Student: The target is a serum response factor homolog from the Meloidogyne incognita group, possibly just one domain: GAGSSNCILLPNGKKTKGRVKIKMEYIGNKLRRYTTFSKRKTGIMKKANELSTLTGTQVLLLVASETGHVYAFATSKLKPMILSEPGKQLIQNCLNATEVFPLFPF

The starting antibody Fv is: VH: QVQLVQSGGGVVQPRRSLRLSCAASGFTFSTYTMHWVRQAPGKGLEWVAVIWFDGSKKYYADSVKGRFTVSRDNSKNTLYLQMNSLRAEDTSVYYCARADLLIEIFGGSFYSLPTWGQGTLVTVSS VL: QPVLTQPPSASGSPGQRVTISCSGSSSNIGRSGVNWYQQLPGTAPKLLIYSNDFRPSGVPDRFSGSKSGTSASLAISGLQSEDEAVYYCAAADSSLDFGRVFGGGTKLTVL

Predicted structure:
């Protein structure tokens, strides 16, 4: 299609073209931001699972939404980082911190 | 420091109504999904209802569906259970409980209830 | 509507090891982490084990959990008199939207 500005989007089964149009900046509209978060979160979770399954690597992915929900993917050796009591406490402390934490080696 | 303090129980006649309250403190109430669980005298635990952190989703056990309504007021850090058309078999200690902050693990569900209120007795007697 | 099956009672002497079983199906234990709750007389349930074998802070390591297939087990070693309580297993179930299914409870008698 000559003469179509939308023809920069190739109809060859490549589905990333719409994402290329998205400007990489904070989305101000709350509803649009939540919709984007949901789609992107689902996608990166799938990719983390594919990476670990295809290559046998250990992967931890932690996503905390602006509404305070915590979503995770973890391979078996890394699951204690999000499921153990010390791990959950660390996640909670980090998400609630006002920015600066004391350093650990003391 | 995390606390759930319950109120509103009592003795009530069948077909009457009662509202239970569960006041939360020590955590950000508006980010946590909340549950009601009941226990009839001498019996086991029975799940009653769940309400999503923002009140947008509510689900009920079949035994109470249509009669009970769970609700929350995030500005007051309070969870409610409105119980209508009460029956003798609704006699129980009612507990409110807070779900874990981690609500989803890809490929599986995570459903612990680490924090419980002290329980409120509701007696339905004729 | 689904239920998890537990023995109604168990007993042991101080210092012994006791195991409490919990049986379910592929729609609950087979796909869900299993939690265990301890209920001391006259008190609210207390989370004892979550996600099969993790312990909350403050729960002694003599409490342990395991899961195999559609069954789960709580083990208590070094049994003490204060362990006398009712123990409930719990899991999600595919028929319950965000609800919980509980076992019927096991009353543990010490001595």
């Amino acid at each position: 299609g000559a003469g179509s500005s939308n023809c920069i989007l190739l109809p060859n089964g490549k589905k990333t073209k719409g994402r290329v149009k998205i400007k990489m900046e904070y989305i101000g509209n709350k509803l649009r931001r939540y919709t984007t978060f949901s789609k992107r979160k689902t996608g990166i979770m799938k990719k983390a699972n594919e990476l670990s399954t295809l290559t046998g690597t250990q992967v931890l992915l932690l996503v905390a939404s602006e509404t305070g929900h915590v979503y995770a993917f973890a391979t078996s050796k890394l699951k204690p980082m999000i499921l153990s009591e010390p791990g959950k406490q660390l996640i909670q402390n980090c998400l609630n911190a006002t920015e600066v934490f004391p350093l650990f080696p003391f | 420091q995390v606390q759930l303090v319950q109120s509103g129980g009592g003795v009530v006649q069948p077909r009457r109504s009662l509202r239970l309250s569960c006041a939360a403190s020590g955590f950000t109430f508006s980010t946590y999904t909340m549950h009601w669980v009941r226990q009839a005298p001498g019996k086991g635990l029975e799940w009653v209802a769940v309400i999503w952190f923002d009140g947008s989703k509510k689900y009920y056990a079949d035994s109470v569906k249509g009669r009970f309504t769970v609700s929350r007021d995030n500005s007051k850090n309070t969870l409610y259970l409105q119980m209508n058309s009460l029956r003798a078999e609704d006699t129980s200690v009612y507990y409110c409980a807070r779900a874990d902050l981690l609500i989803e693990i890809f490929g599986g569900s995570f459903y612990s209830l680490p924090t419980w209120g002290q329980g409120t007795l509701v007696t339905v007697s004729s | 509507q689904p239920v998890l099956t537990q023995p109604p009672s168990a007993s042991g002497s101080p210092g012994q090891r006791v195991t409490i079983s919990c049986s379910g199906s592929s729609s609950n234990i087979g796909r869900s982490g299993v939690n265990w709750y301890q209920q001391l007389p006259g008190t609210a349930p207390k989370l004892l084990i979550y996600s099969n074998d993790f312990r909350p802070s403050g729960v002694p390591d003599r409490f342990s959990g395991s899961k195999s297939g559609t069954s789960a087990s709580l083990a208590i070693s070094g049994l003490q008199s204060e362990d006398e309580a009712v123990y409930y297993c719990a899991a999600a179930d595919s028929s319950l939207d965000f609800g919980r299914v509980f076992g019927g409870g096991t009353k543990l008698t010490v001595l």

How does it sit on the target?

Tutor: It has no reliable placement. All structures and outcomes here are computed, with binding judged from modelled interfaces rather than measured. Numbering runs sequentially along each chain. Antibody residues are marked heavy or light, and the rest are the target's.

Student: Take heavy Ile103 to Thr in CDR-H3 and light Tyr50 to Phe in the framework, neither with known contacts. Are they tolerated without loss of affinity?

Tutor: Yes, with predicted affinity about unchanged. The placement is still uncertain, and the start remains the running best.

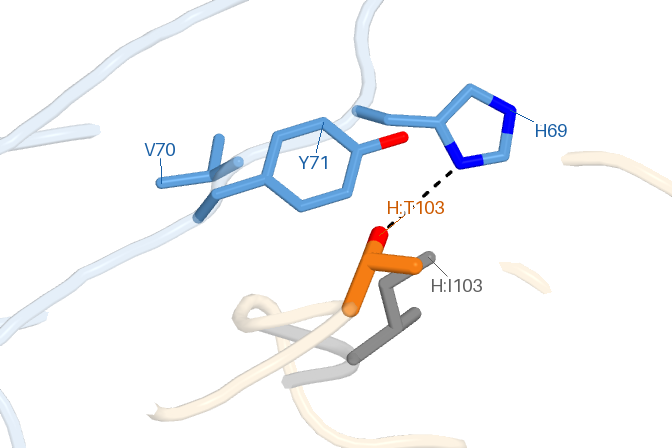
Heavy Ile103 to Thr, with the old side chain gray, the new one orange, and target His69, Val70 and Tyr71 blue. These views use one predicted model apiece and draw its polar contacts as dashes; the text goes by what most predictions agree on, which may be fewer bonds.

Student: Compare heavy Phe53 to Tyr in CDR-H2 plus light Pro56 to Ser in CDR-L2, again without known contacts, with the running best. Which binds more tightly?

Tutor: Neither; the predictions look equivalent. The added hydroxyls bring no settled pose, and we keep the start.

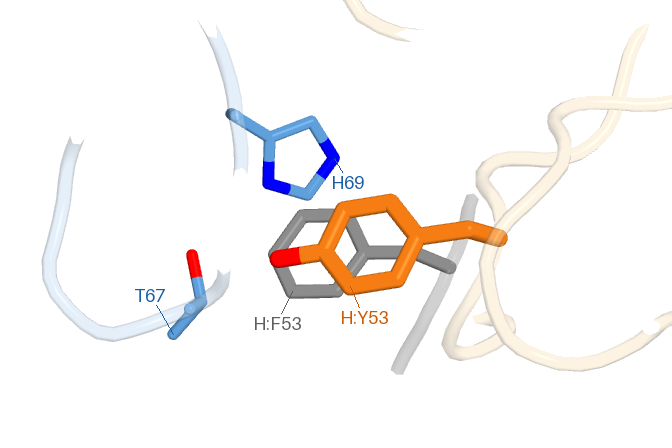
Heavy Phe53 to Tyr, with target Thr67 and His69.

Student: Can heavy Phe53 to Tyr with heavy Asp100 to Ser, at another unplaced CDR-H3 position, out-bind the running best?

Tutor: No, it is predicted to tie. Heavy Tyr53 grazes Thr67 and heavy Ser100 grazes Lys88, apparently too lightly to matter.

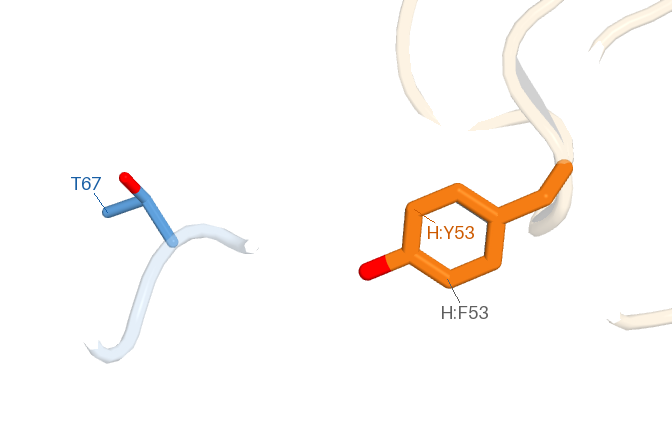
Heavy Phe53 to Tyr, with target Thr67 and the old binder overlaid on the new pose.

Student: Heavy Thr31 in CDR-H1 has no defined partner either. Is heavy Thr31 to Leu tolerated?

Tutor: Yes, with much the same computed affinity. The greasier side chain finds no dependable site, so the start stays.

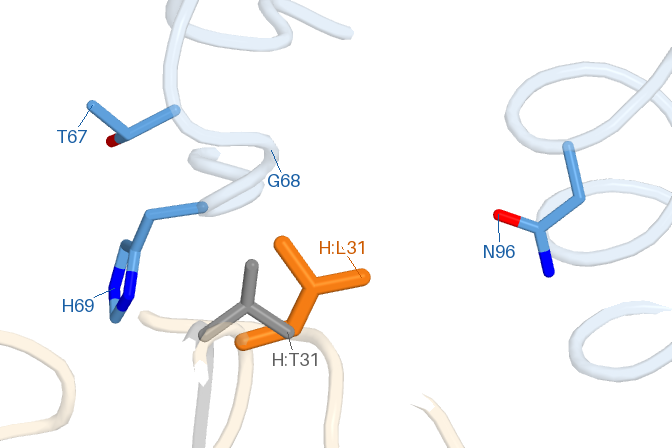
Heavy Thr31 to Leu, with target Thr67, His69 and Asn96.

Student: Light Ser51 in CDR-L2 is likewise unplaced. Which binds more tightly, light Ser51 to Ala or the running best?

Tutor: The Ala design, by prediction, and it becomes the running best. A pose emerges, with light Ala51 against Leu83 on a target helix. A methyl group suits leucine, though so small a contact hardly explains the whole interface settling.

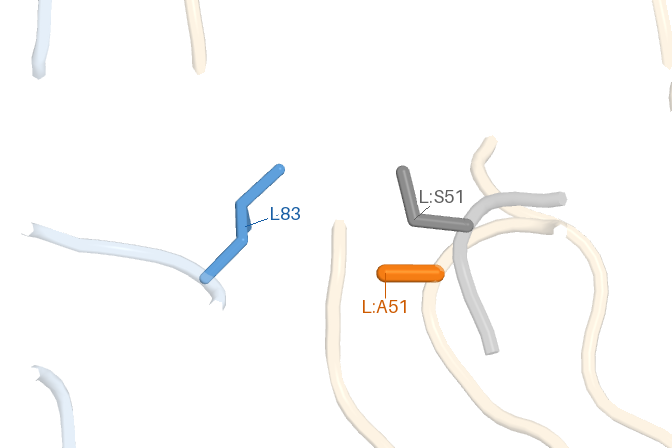
Light Ser51 to Ala, with target Leu83.

Student: Heavy Thr31 now brushes Gln92 and Asn96, and heavy Phe53 rests on the loop residue Thr67. Can heavy Thr31 to Asn with heavy Phe53 to Tyr out-bind the running best?

Tutor: No, the prediction is a tie, so neither is kept. Heavy Asn31 hydrogen-bonds to Asn96 and heavy Tyr53 stays on Thr67. Heavy Trp52 also meets His69 and heavy Ile105 meets Ala72, without evident benefit.

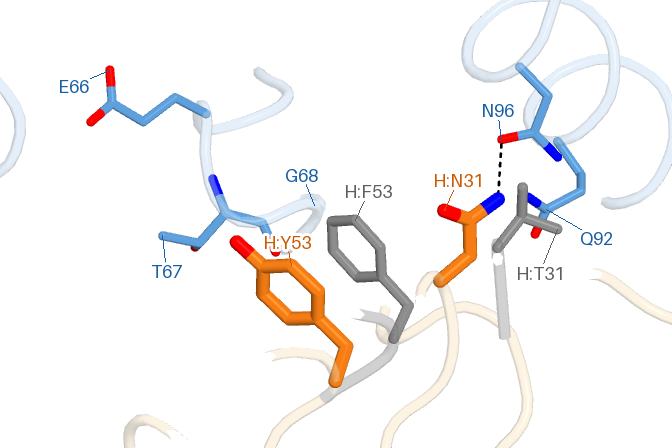
Heavy Phe53 to Tyr and heavy Thr31 to Asn, with target Thr67, Gln92 and Asn96.

Student: Is heavy Thr31 to Asn tolerated alone, replacing that light touch on Gln92 and Asn96?

Tutor: Yes, with predicted affinity level, and the running best stands. The bond to Asn96 forms again, but may merely replace bonds to water.

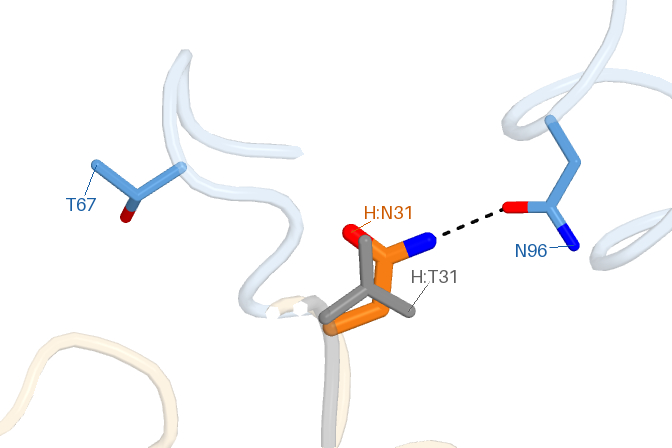
Heavy Thr31 to Asn, with target Thr67 and Asn96 and the old binder overlaid on the new pose.

Student: Heavy Ile105 in CDR-H3 lies against Ile82 and Leu83, and light Phe54 in CDR-L2 covers Pro80, Leu83 and Ser84. Which binds more tightly, heavy Ile105 to Val with light Phe54 to Leu, or the running best?

Tutor: The running best is predicted to. The new design has no reliable pose. Both substitutions shrink side chains on one hydrophobic patch, probably loosening the fit, though either could be responsible.

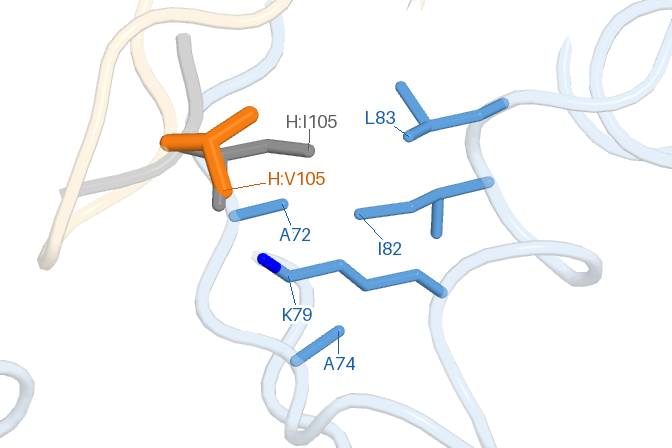
Heavy Ile105 to Val, with target Ala72, Ile82 and Leu83.

Student: Heavy Asp100 forms a salt bridge with Lys88, and heavy Leu101 nestles against Val70 and Ile91. Can heavy Asp100 to Met with heavy Leu101 to Phe out-bind the running best?

Tutor: No, it falls far short in the prediction, and the pose becomes uncertain. Methionine cannot pair with lysine's charge, and phenylalanine may crowd the space between strand and helix. We cannot separate the two effects.

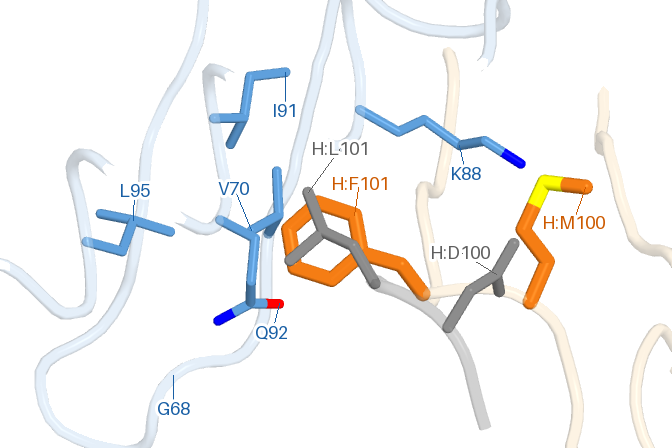
Heavy Leu101 to Phe and heavy Asp100 to Met, with target Val70, Lys88 and Ile91.

Student: Heavy Phe110 in CDR-H3 leans on Leu83, while light Pro56 only skims Glu85. Are heavy Phe110 to Tyr and light Pro56 to His tolerated?

Tutor: Yes, and predicted affinity even improves, so both carry forward. Heavy Tyr110 keeps Leu83, while light His56 lies against Glu85 and hydrogen-bonds to it, which proline cannot do. Light Tyr50 also reaches Glu85, and heavy Glu104 reaches His69. Engaging Glu85 plausibly helps, but neither substitution is isolated.

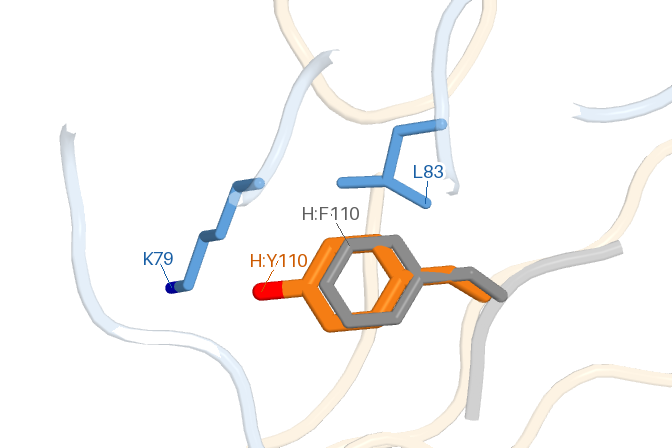
Heavy Phe110 to Tyr, with target Lys79 and Leu83.

Student: Heavy Phe53 sits on Thr67, and heavy Phe106 in CDR-H3 contacts Met45, Asn49 and Phe73. Which binds more tightly, heavy Phe53 to Thr with heavy Phe106 to Ser, or the running best?

Tutor: The new design is predicted to, and becomes the running best. Heavy Thr53 has no steady partner and heavy Ser106 just grazes Ala72. However, the backbones of heavy Leu101 and heavy Tyr110 now hydrogen-bond to Lys88, and light Tyr50 meets Ser84. Some contacts with Lys88, His69 and the Leu83 backbone go. Perhaps shedding bulk lets CDR-H3 seat better.

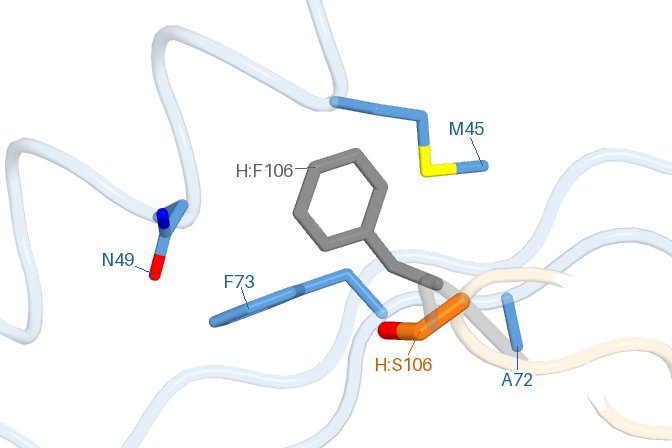
Heavy Phe106 to Ser, with target Met45, Asn49, Ala72 and Phe73.

Student: Heavy Leu101 touches Val70 and Ile91 besides bonding to Lys88. Light Tyr50 lies over Ser84 and Glu85, hydrogen-bonding to the latter's backbone. Can heavy Leu101 to Gly with light Tyr50 to Phe out-bind the running best?

Tutor: No, its predicted binding is far weaker. The pose shifts: heavy Gly101 takes a backbone bond with Val70, heavy Glu104 loses its own, and light Phe50 moves onto Leu83 and Lys88. New contacts around Thr67, His69 and Val70 do not compensate. Losing the leucine's bulk, the tyrosine's hydroxyl or both probably unseats the antibody.

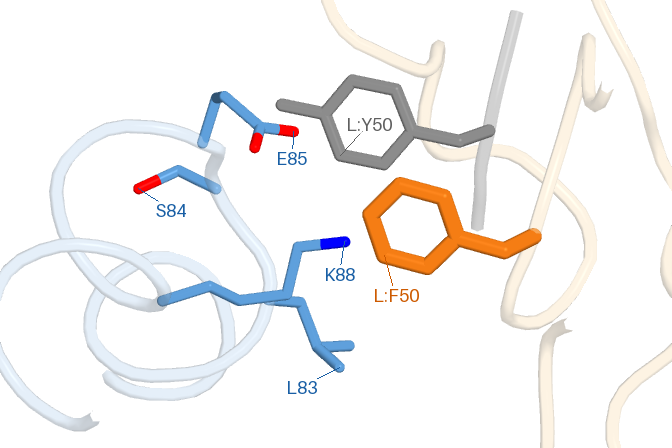
Light Tyr50 to Phe, with target Leu83, Ser84, Glu85 and Lys88.

Student: Light Ala51 now makes only faint contact with Leu83. Is light Ala51 to Ser, restoring the original residue, tolerated?

Tutor: Yes, and computed affinity even improves, making this the running best. Light Ser51 fits against Leu83, the heavy Thr31 backbone bonds to Gln92, and heavy Leu101 presses against Lys88. Since alanine won earlier, the preference seems to depend on the surrounding interface; the contacts don't explain the reversal.

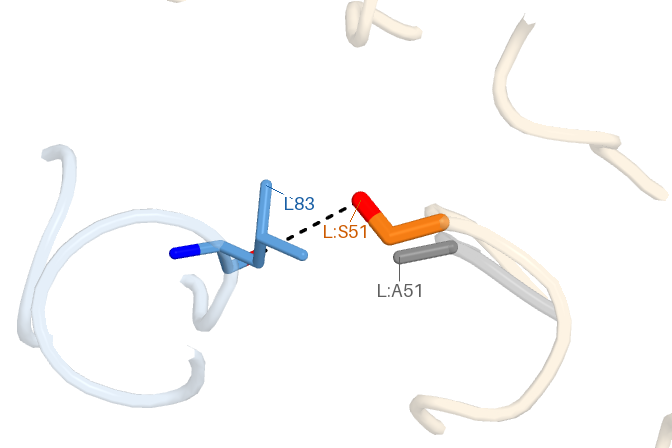
Light Ala51 to Ser, with target Leu83.

Student: With light Tyr50 on Ser84 and Glu85, and light Ser51 on Leu83, which binds more tightly: light Tyr50 to Asn with light Ser51 to Phe, or the running best?

Tutor: The running best, by a wide predicted margin. Light Asn50 loses Ser84 and Glu85 and merely brushes Leu83 and Lys88. Light Phe51 contacts Lys79 and Leu83. Heavy Ile103 replaces heavy Ile105 on Ile82, and heavy Thr31 trades its Gln92 bond for Asn96. Asparagine may be too short, or phenylalanine too large.

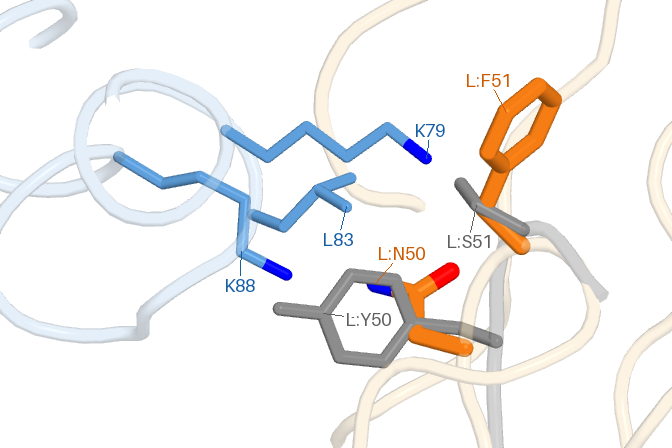
Light Tyr50 to Asn and light Ser51 to Phe, with target Lys79, Leu83 and Lys88 and the old binder overlaid on the new pose.

Student: Heavy Tyr110 contacts Leu83 and bonds through its backbone to Lys88, while light Phe98 in CDR-L3 rests on His69. Can heavy Tyr110 to Gln with light Phe98 to Ile out-bind the running best?

Tutor: No, it is predicted to fall short. Heavy Gln110 keeps both contacts, but light Ile98 loses His69. Heavy Ile105 leaves Ile82 and Leu83, heavy Ile103 moves onto Ile82 and Lys88, and the Gln92 bond disappears. Either ring may have helped hold CDR-H3 in position.

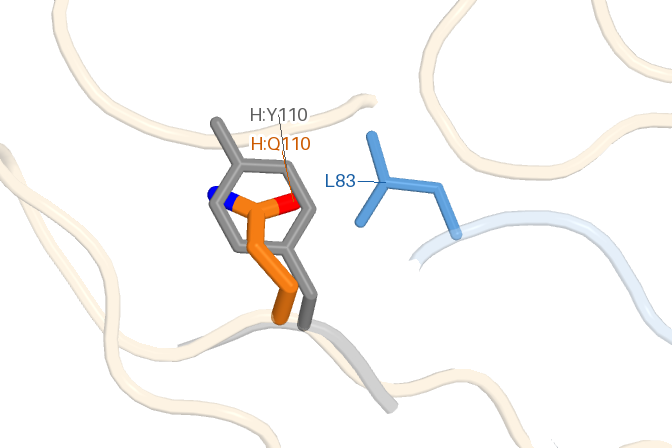
Heavy Tyr110 to Gln, with target Leu83.

Student: Heavy Thr31 bonds through its backbone to Gln92 and touches Asn96, while heavy Leu102 in CDR-H3 skims Val70. Are heavy Thr31 to Asp and heavy Leu102 to Met tolerated?

Tutor: Yes, with predicted affinity about the same, so neither is kept. Heavy Asp31 retains those contacts and adds a hydrogen bond to Asn96, again with no evident reward. Heavy Met102 still only skims Val70.

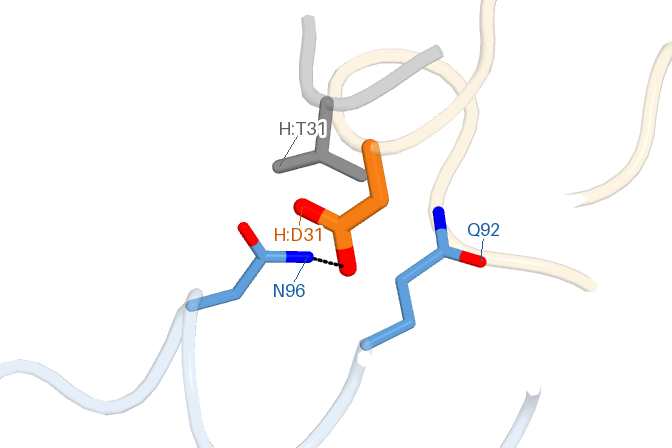
Heavy Thr31 to Asp, with target Gln92 and Asn96.

Student: Which design is best overall?

Tutor: The one carrying heavy Phe53 to Thr, heavy Phe106 to Ser, heavy Phe110 to Tyr and light Pro56 to His, with light Ser51 restored. It has a confidently modelled interface and far better predicted binding than the start: VH: QVQLVQSGGGVVQPRRSLRLSCAASGFTFSTYTMHWVRQAPGKGLEWVAVIWTDGSKKYYADSVKGRFTVSRDNSKNTLYLQMNSLRAEDTSVYYCARADLLIEISGGSYYSLPTWGQGTLVTVSS VL: QPVLTQPPSASGSPGQRVTISCSGSSSNIGRSGVNWYQQLPGTAPKLLIYSNDFRHSGVPDRFSGSKSGTSASLAISGLQSEDEAVYYCAAADSSLDFGRVFGGGTKLTVL

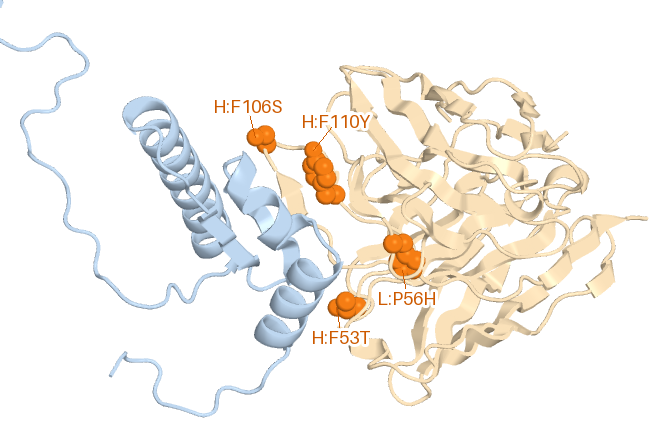
The final complex, with the target pale blue, the binder pale orange and side chains that differ from the start as orange spheres.

Student: So what does this target want from a binder?

Tutor: The predictions favor CDR-H3 running along the target's strand, with heavy Glu104 pairing backbone to backbone with Val70 and Ala72, and aliphatic side chains alongside: heavy Leu101 on Val70 and Ile91, heavy Ile103 on Val70, and heavy Ile105 on Ala72, Ile82 and Leu83. They favor aromatic rings at light Phe54 and heavy Tyr110 around Leu83, and at light Phe98 on His69, with a small residue at light 51.

The charged residues seem to want polar partners. Lys88 takes acidic heavy Asp100 and backbone hydrogen bonds, while Glu85 takes bonds from light Tyr50, light His56 and the light Ser57 backbone.

Much of this rests on paired substitutions, so individual roles are inferred. Still, the predictions argue against shrinking the hydrophobic cover on Leu83, removing the charge at heavy 100, resizing heavy Leu101 or replacing light Tyr50. Large rings at heavy 53 and 106 appear unnecessary, and an extra hydrogen bond to Asn96 brings no predicted gain.